# Side-chain replacements in an antibody Fv directed at a YciI family protein

The surface covered by the binder consisted mainly of two helices and their adjoining glycine-rich loops, with acidic and nonpolar side chains close together. The target was a YciI family protein from an unclassified Luteococcus, and the binder was an antibody Fv.

Target sequence: MSKTYLLQYTYGDGDRMVVLEEHKAYMRELVERRVNVVAGAYGPDETPGAVFVLRAGSPDEVAALSDADPFHSGGFVAERWITEFIPMSGELVEQVKG

Starting design: VH: QVQLVQSGAEVKKPGASVKVSCKASGYDFTKSLVHWVRQAPGQGLEWMGRILLYNGDTKYAPRLQDRVTMTRDTSTSTVYMELSSLRSEDTAVYYCASHRKPSLYWGQGTTVTVSS VL: DVVMTQSPLSLPVTLGQPASISCKSSQSLLNSEGYTSLNWFQQRPGQSPRRLIYQVSKRSPGVPDRFSGSGSGTDFTLKISRVEAEDVGVYYCLQYHGYASLFGQGTRLEIK

The predicted pose of the binder on its target:
Amino acid sequence: MSKTYLLQYTYGDGDRMVVLEEHKAYMRELVERRVNVVAGAYGPDETPGAVFVLRAGSPDEVAALSDADPFHSGGFVAERWITEFIPMSGELVEQVKG
Amino acid sequence: QVQLVQSGAEVKKPGASVKVSCKASGYDFTKSLVHWVRQAPGQGLEWMGRILLYNGDTKYAPRLQDRVTMTRDTSTSTVYMELSSLRSEDTAVYYCASHRKPSLYWGQGTTVTVSS
Amino acid sequence: DVVMTQSPLSLPVTLGQPASISCKSSQSLLNSEGYTSLNWFQQRPGQSPRRLIYQVSKRSPGVPDRFSGSGSGTDFTLKISRVEAEDVGVYYCLQYHGYASLFGQGTRLEIK
Repeated sequence: MSKTYLLQYTYGDGDRMVVLEEHKAYMRELVERRVNVVAGAYGPDETPGAVFVLRAGSPDEVAALSDADPFHSGGFVAERWITEFIPMSGELVEQVKG
Repeated sequence: QVQLVQSGAEVKKPGASVKVSCKASGYDFTKSLVHWVRQAPGQGLEWMGRILLYNGDTKYAPRLQDRVTMTRDTSTSTVYMELSSLRSEDTAVYYCASHRKPSLYWGQGTTVTVSS
Repeated sequence: DVVMTQSPLSLPVTLGQPASISCKSSQSLLNSEGYTSLNWFQQRPGQSPRRLIYQVSKRSPGVPDRFSGSGSGTDFTLKISRVEAEDVGVYYCLQYHGYASLFGQGTRLEIK
């Protein structure tokens, strides 16, 4: 049974743009697999980071998806968190449900 | 501790190839990206390319892409940079530099001298 | 290909005085997603380079606050508010926006 998770990153001071095209390609692959629901970067005045809303069967599966992300596998992620997310309200609740 | 140990100095003739190694220890090898950067005598730094160690994906500087190859051996935690068709202007110190959180770590450098 | 041009190439400065180093790119470094990835590196004599500034203006961990970065588009500046003896070395800007990471030519900072 598929669930919805938040995968959150903070970034270190490495230049992750060196793998940006590979990261974007990976994220598009995950859209095609209906895994990547929505993803975005924190704004420019925030601590650098990102949130990914992902469909997966377990936190271990989310960790594996994150491990394959060039931003993570390249060593640019300082911290990450994986949290099950239960969509409750909003315009897009049905699209976000696992 | 994080360490990047490079292979020793090399003297080569024009037209030959050189393969420099960079052995990593003290961190998870497959969770990093390695740059290669060189510095000719009295000159600035020149980025040569990088390799993503998770899957081996490479990207090279356009000026060098026809002559440079970067590979890795995960079983020995070692990255290689090979430069072919050497010219005198390739005389430089060659550095590997590895990303891991939160820092970029550098090898000690490998001097390559190309002379006839 | 993106060309990075630094000025000055040689910067003699009196201890305790400010210093300013310019880096200009041949193309805007603002990408289509709103990021600008411009870095400043310091290479002290006989040492490996270290990153001082990332994302134009953010200081790397352990970098003193006398170092600051600014700029946008094609024009970027590294400032040292009061130069100390340990600041002697070569300063490089570095970007990855096009097809490769590229360094500027370097600016040699010296105490006069």

All structures and effects came from comparing computed predictions, and none was measured. Binder residues are marked HC (heavy chain) or LC (light chain), and unmarked residues are the target's. Numbering is sequential along each chain rather than by an antibody scheme.

## The heavy-chain loops and their neighbours

Computationally, the binder carrying HC V34T and HC H99Q bound more favorably than the starting design. In CDR-H3, the histidine had rested against G14 and F76, whereas glutamine lay against G75 and F76 and hydrogen-bonded to the G75 backbone. A flexible amide plausibly suited this exposed backbone. HC position 34 made no steady contact either way, but the two effects were not separated. Both replacements entered the running best.

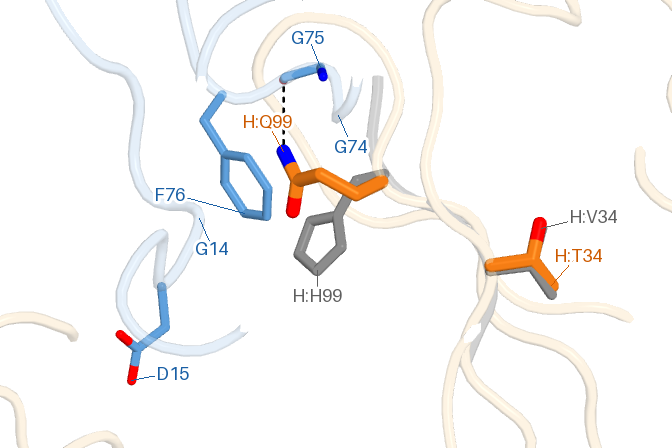
HC H99Q and HC V34T near G14, G75 and F76, with old side chains gray, new ones orange and target residues blue. The close-ups each come from a single predicted structure, whose polar contacts are dashed; the description keeps to bonds found in a majority of the models.

According to the prediction, HC L52F with LC Y96W made the binder much worse at holding the target. In CDR-H2, phenylalanine added V19 and G74 to the leucine's contact with P70. In CDR-L3, tryptophan retained only V18 from the tyrosine's contacts with D15, M17 and V18. HC R50 also lost its hydrogen bond to the V18 backbone, so the larger rings may have displaced their neighbours.

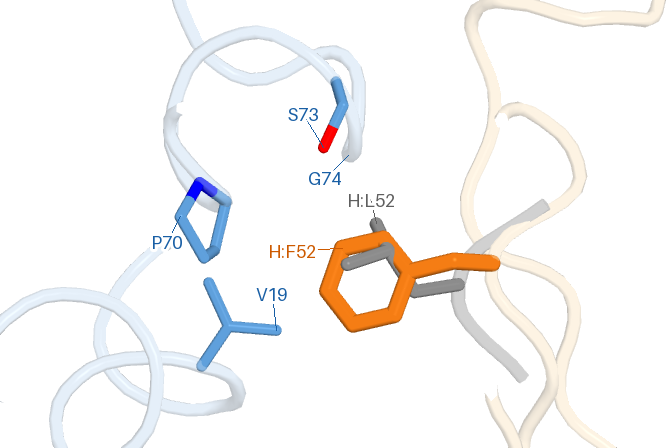
HC L52F beside V19, P70 and G74.

The next step evaluated HC Y54H with LC N39M, and the result was a far looser predicted binder than the running best. Histidine kept the tyrosine's contacts with D67, A68 and S73. Methionine, in CDR-L1, touched D15 but could not replace the asparagine's hydrogen bond to it. Backbone bonds from HC L33 to G74 and from HC R50 to V18 also disappeared.

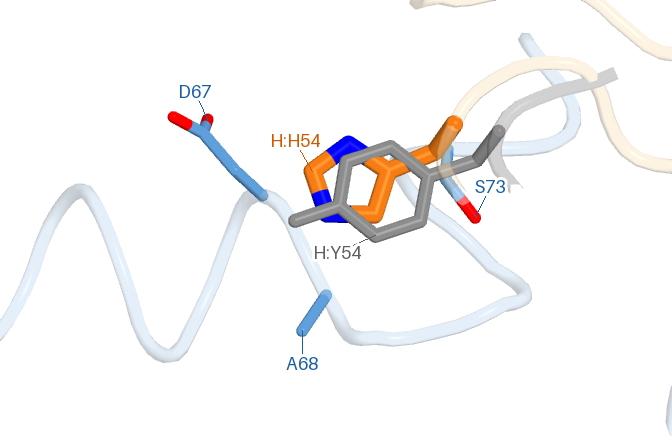
HC Y54H beside D67, A68 and S73.

## The light chain along D13 to V18

For LC N39K with LC Y96F, predicted binding moved sharply downward. The complex could not be modelled reliably, so the new contacts were unknown. The pair removed the amide that bonded to D15 and the hydroxyl of the ring lying along D15, M17 and V18.

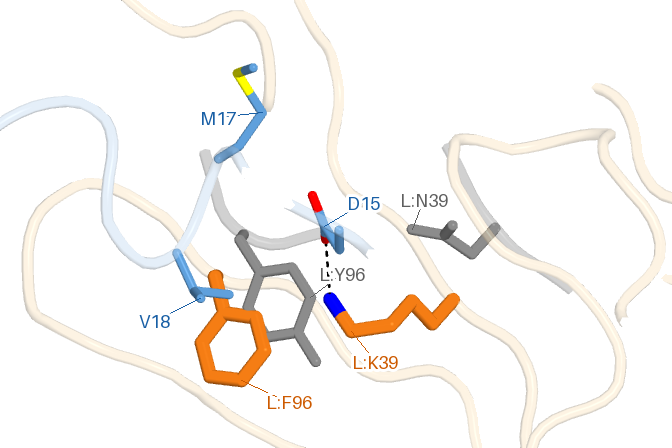
LC Y96F and LC N39K near D15, M17 and V18.

Once HC S32Y and LC Y54K were made, the modelled interaction was severely undermined. The CDR-H1 serine had formed a backbone-to-backbone hydrogen bond with S73, and the framework tyrosine had rested on D13. The binder's placement became too uncertain for contacts to explain the loss.

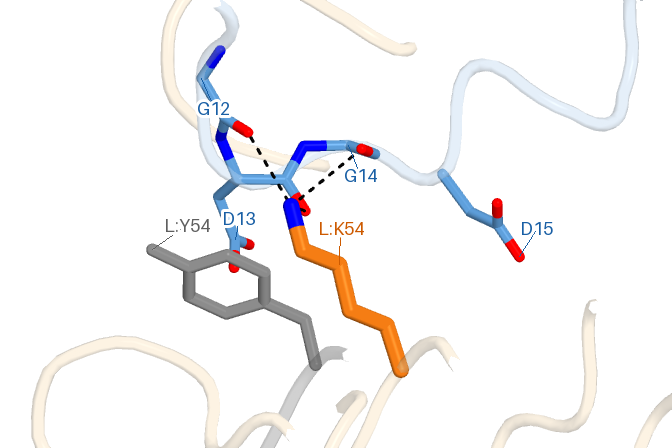
LC Y54K near G12, D13, G14 and D15.

Computationally, the binder carrying LC Y96K alone bound far less favorably than the running best. Lysine still touched M17 and V18 and bonded to the M17 backbone, but the D15 contact was lost, as was the salt bridge from HC K59 to E22. A thin, charged chain probably covered this largely nonpolar patch less well than tyrosine.

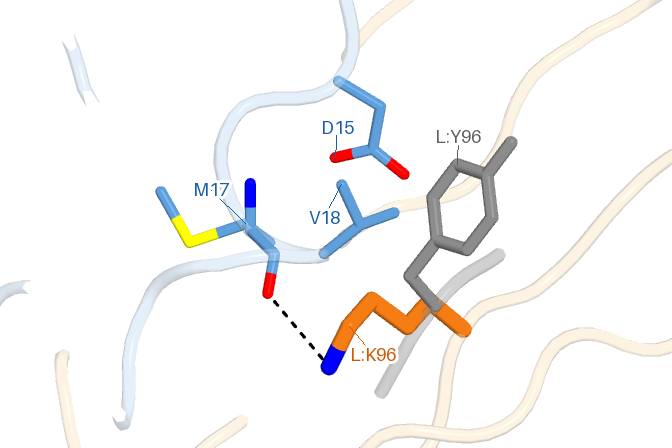
LC Y96K beside D15, M17 and V18.

## CDR-H1 against the end of the second helix

According to the prediction, HC S32T with HC H35G left the binder much poorer at holding the target. Threonine preserved the backbone bond to S73, while glycine gave up the histidine's contact with V18. A gap beside V18 or crowding by the added methyl group could each have contributed.

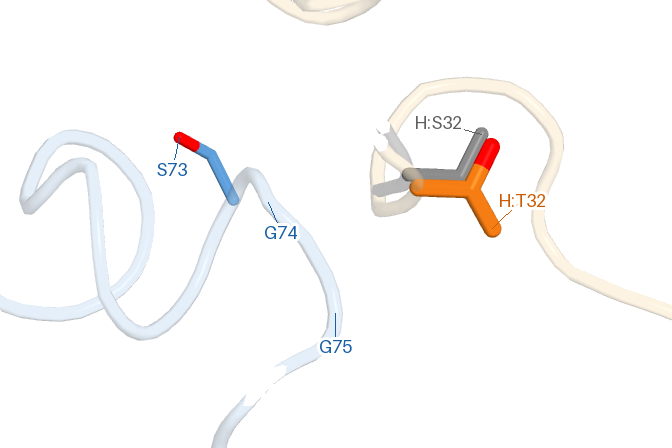
HC S32T beside S73, G74 and G75.

The combination of HC L33F and LC Y96P gave a far looser predicted binder, with no dependable arrangement of the complex. The leucine had bonded to G74 through its backbone and nestled against G74 and F76. Phenylalanine added bulk there, while proline removed the aromatic cover of M17 and V18.

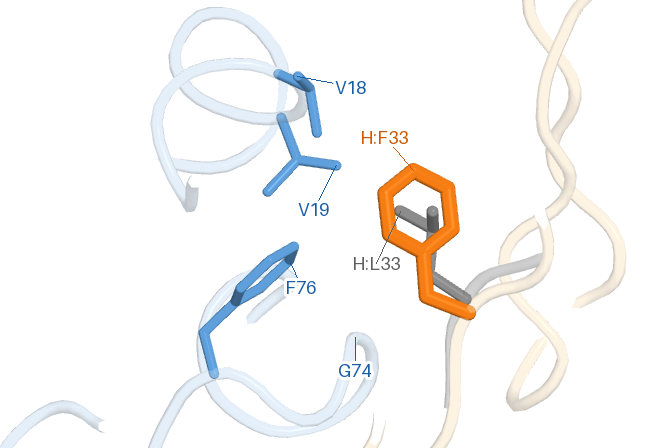
HC L33F near V18, G74 and F76.

With HC S32M alone, the direction of predicted binding was steeply downward. The backbone bond to S73 survived, but HC L33 lost its bond to G74 and HC H35 left V18. The longer side chain apparently disturbed the seating of the loop.

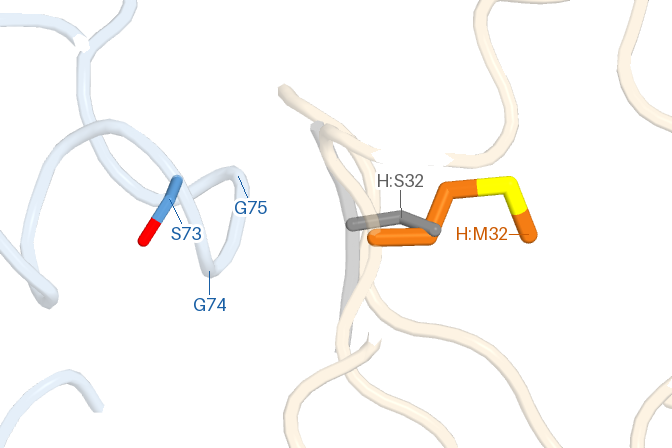
HC S32M beside S73, G74 and G75.

Once HC S32R was made, the predicted interaction was greatly weakened, and no reliable model showed whether the S73 bond remained. Every residue tried here was larger than serine, suggesting that close backbone pairing left little room.

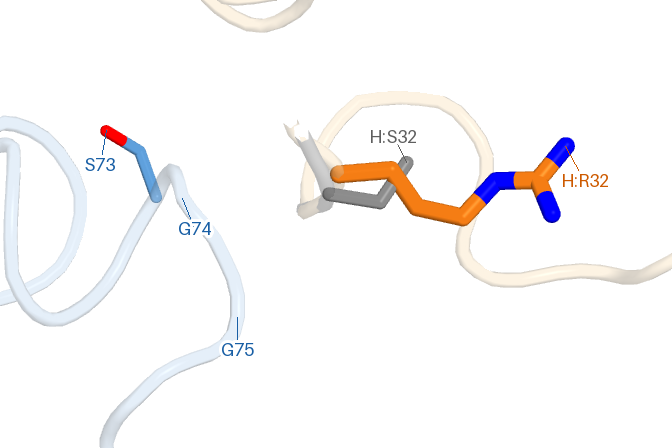
HC S32R near S73, G74 and G75.

## The first helix and the loop before it

Computationally, the binder carrying HC K59R bound comparably to the running best. Both lysine and arginine formed a salt bridge from CDR-H2 to E22, so positive charge seemed to matter more than its exact shape. The lysine was retained.

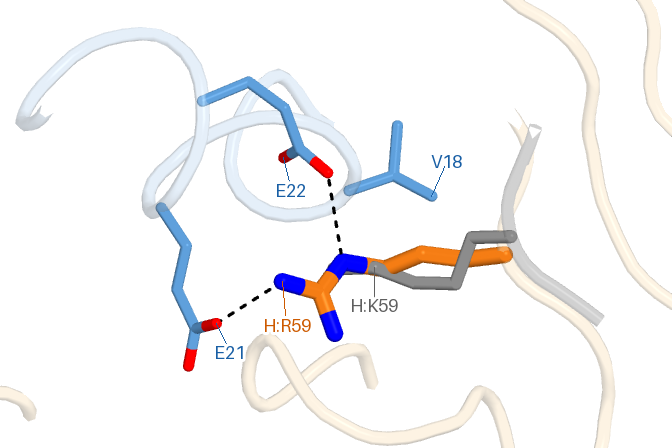
HC K59R near E21 and E22.

According to the prediction, LC Y99F made the binder better at holding the target. The CDR-L3 tyrosine had made no steady contact, whereas phenylalanine settled against V18. Removing the hydroxyl presumably let the ring approach this nonpolar side chain. Although LC S37 lost its hydrogen bond to D15, the design became the running best.

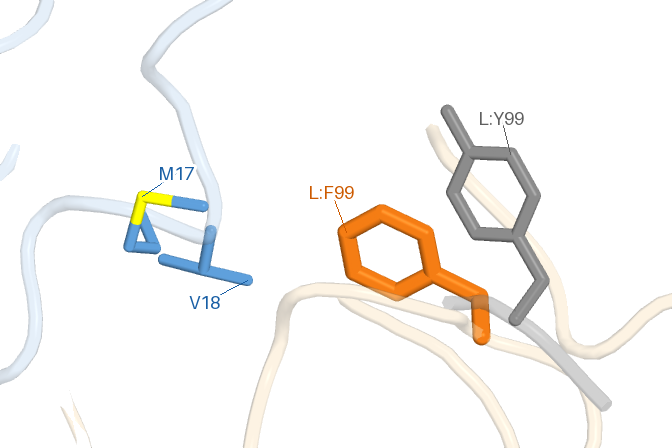
LC Y99F beside M17 and V18.

Evaluated together, HC K101E and LC Y54T produced a tighter predicted binder than the running best. Glutamate kept the lysine's backbone bond to G75, exchanged contact with A78 for G12 and F76, and hydrogen-bonded to the backbone of D13 and G14. Backbone NH groups can accommodate a carboxylate, which may explain its fit in an acidic loop. Threonine stayed against D13 and added a bond to its backbone, while LC R51 lost its salt bridge to D13. Neither replacement was tested alone, and both were carried forward.

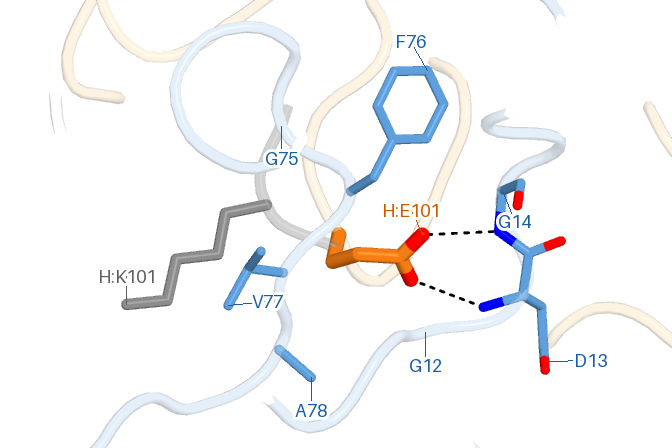
HC K101E among G12, D13, G14, G75 and F76.

## CDR-H1 and CDR-L1

For HC K31R with HC L33T, predicted binding fell steeply. Arginine kept the lysine's contact with H72 and added a salt bridge to D67. Threonine gained a further hydrogen bond to G74 but no longer reached F76. HC R50 and HC L52 also lost their packing against V18 and V19, respectively, which may have outweighed the polar gains.

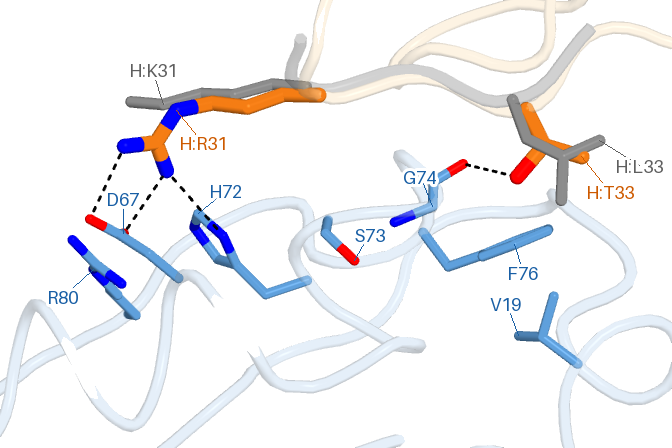
HC K31R and HC L33T near D67, H72, G74 and F76.

Once HC K31R and LC Y35R were made, the modelled interaction was undermined. HC R31 again paired with D67. The LC tyrosine had bonded to D15 and lain along D15, R16 and M17. Its arginine replacement turned to the backbone of Y42, G43, P44 and E46, placing its charge near R16. Repulsion and the abandoned packing were plausible costs.

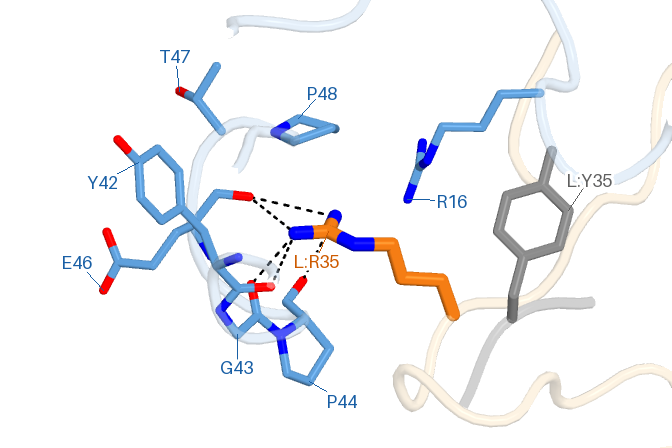
LC Y35R near R16, Y42, G43, P44 and E46.

Computationally, the binder carrying LC N39D bound much less favorably than the running best. The hydrogen bond to D15 gave way to two neighbouring negative charges, and HC L33 lost its hold on G74. Together with the methionine and lysine variants, this suggested a need for a short, neutral hydrogen-bond donor.

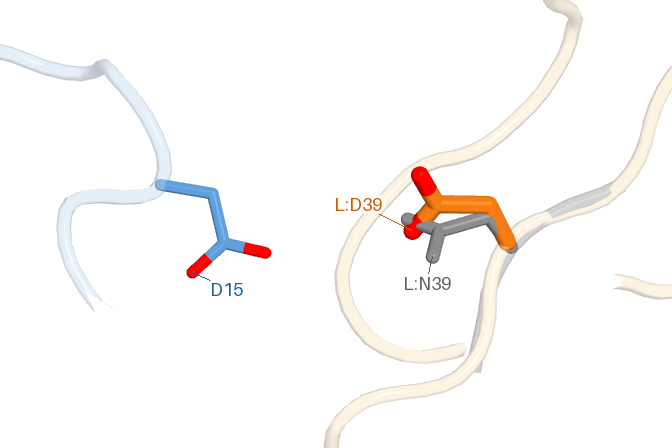
LC N39D near D15, with the old binder laid onto the new pose.

According to the prediction, HC L33T with LC Y35R made the binder far worse at holding the target. Threonine again added a bond to G74 and this time kept F76. Arginine once more left D15 and M17 for the Y42 to E46 backbone, close to the like-charged R16. LC N31 and LC S37 also lost M17, and HC L52 lost V19.

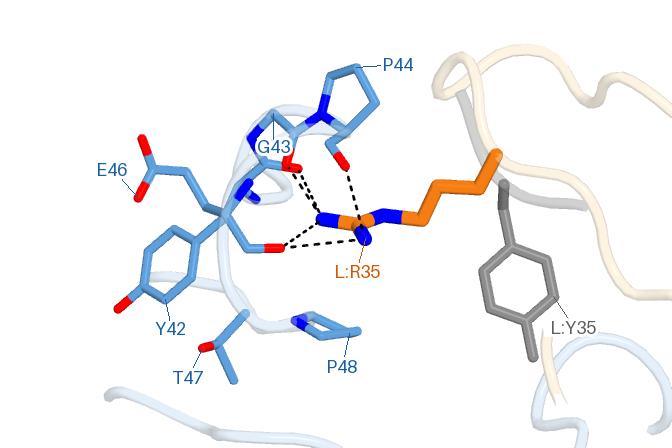
LC Y35R near Y42, G43, P44 and E46, with the old binder laid onto the new pose.

Evaluated alone, HC L33T gave a looser predicted binder than the running best. The extra G74 bond formed, but contact with F76 was lost, and LC F99 left V18. HC L52 lost V19, as in both other designs with this threonine, suggesting that leucine's nonpolar bulk supported the surrounding packing.

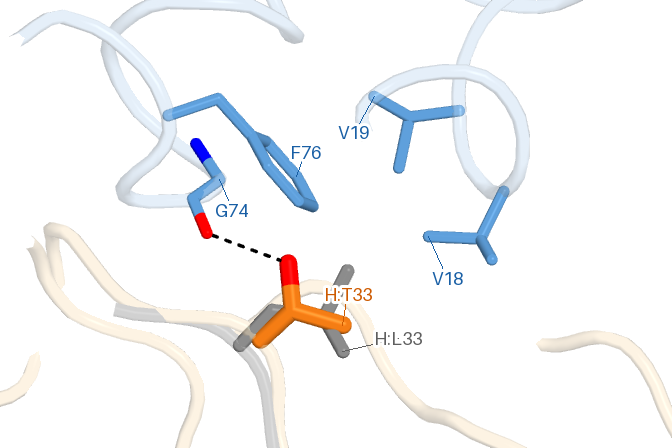
HC L33T near V18, V19, G74 and F76.

## The complete interface

The best design overall carried HC V34T, HC H99Q, HC K101E, LC Y54T and LC Y99F. It was predicted to bind far better than the starting design, and its interface was modelled with confidence.

Final design: VH: QVQLVQSGAEVKKPGASVKVSCKASGYDFTKSLTHWVRQAPGQGLEWMGRILLYNGDTKYAPRLQDRVTMTRDTSTSTVYMELSSLRSEDTAVYYCASQREPSLYWGQGTTVTVSS VL: DVVMTQSPLSLPVTLGQPASISCKSSQSLLNSEGYTSLNWFQQRPGQSPRRLITQVSKRSPGVPDRFSGSGSGTDFTLKISRVEAEDVGVYYCLQYHGFASLFGQGTRLEIK

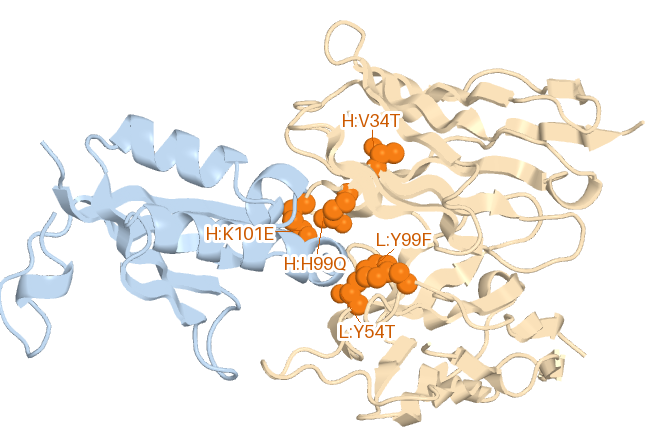
The final complex, with the target pale blue, the binder pale orange and side chains that differ from the start as orange spheres.

The predictions favored nonpolar and aromatic cover of M17, V18 and V19, supplied by LC Y96, LC F99, HC H35 and HC L52. Along S73 to F76, they favored backbone pairing, with a small serine at HC 32 and leucine at HC 33. Exposed loop backbone suited the polar side chains of HC Q99, HC E101 and LC T54, although each arrived with a second replacement. D15 was best met by neutral donors, LC N39 and LC Y35, and E22 by positive charge from HC R50 and either lysine or arginine at HC 59.

The predictions disfavored bulk at HC 32, every tested departure from LC Y96, an acid facing D15, and designs that brought arginine beside R16. New hydrogen bonds or salt bridges generally did not compensate when the packing around M17 to V19 was lost.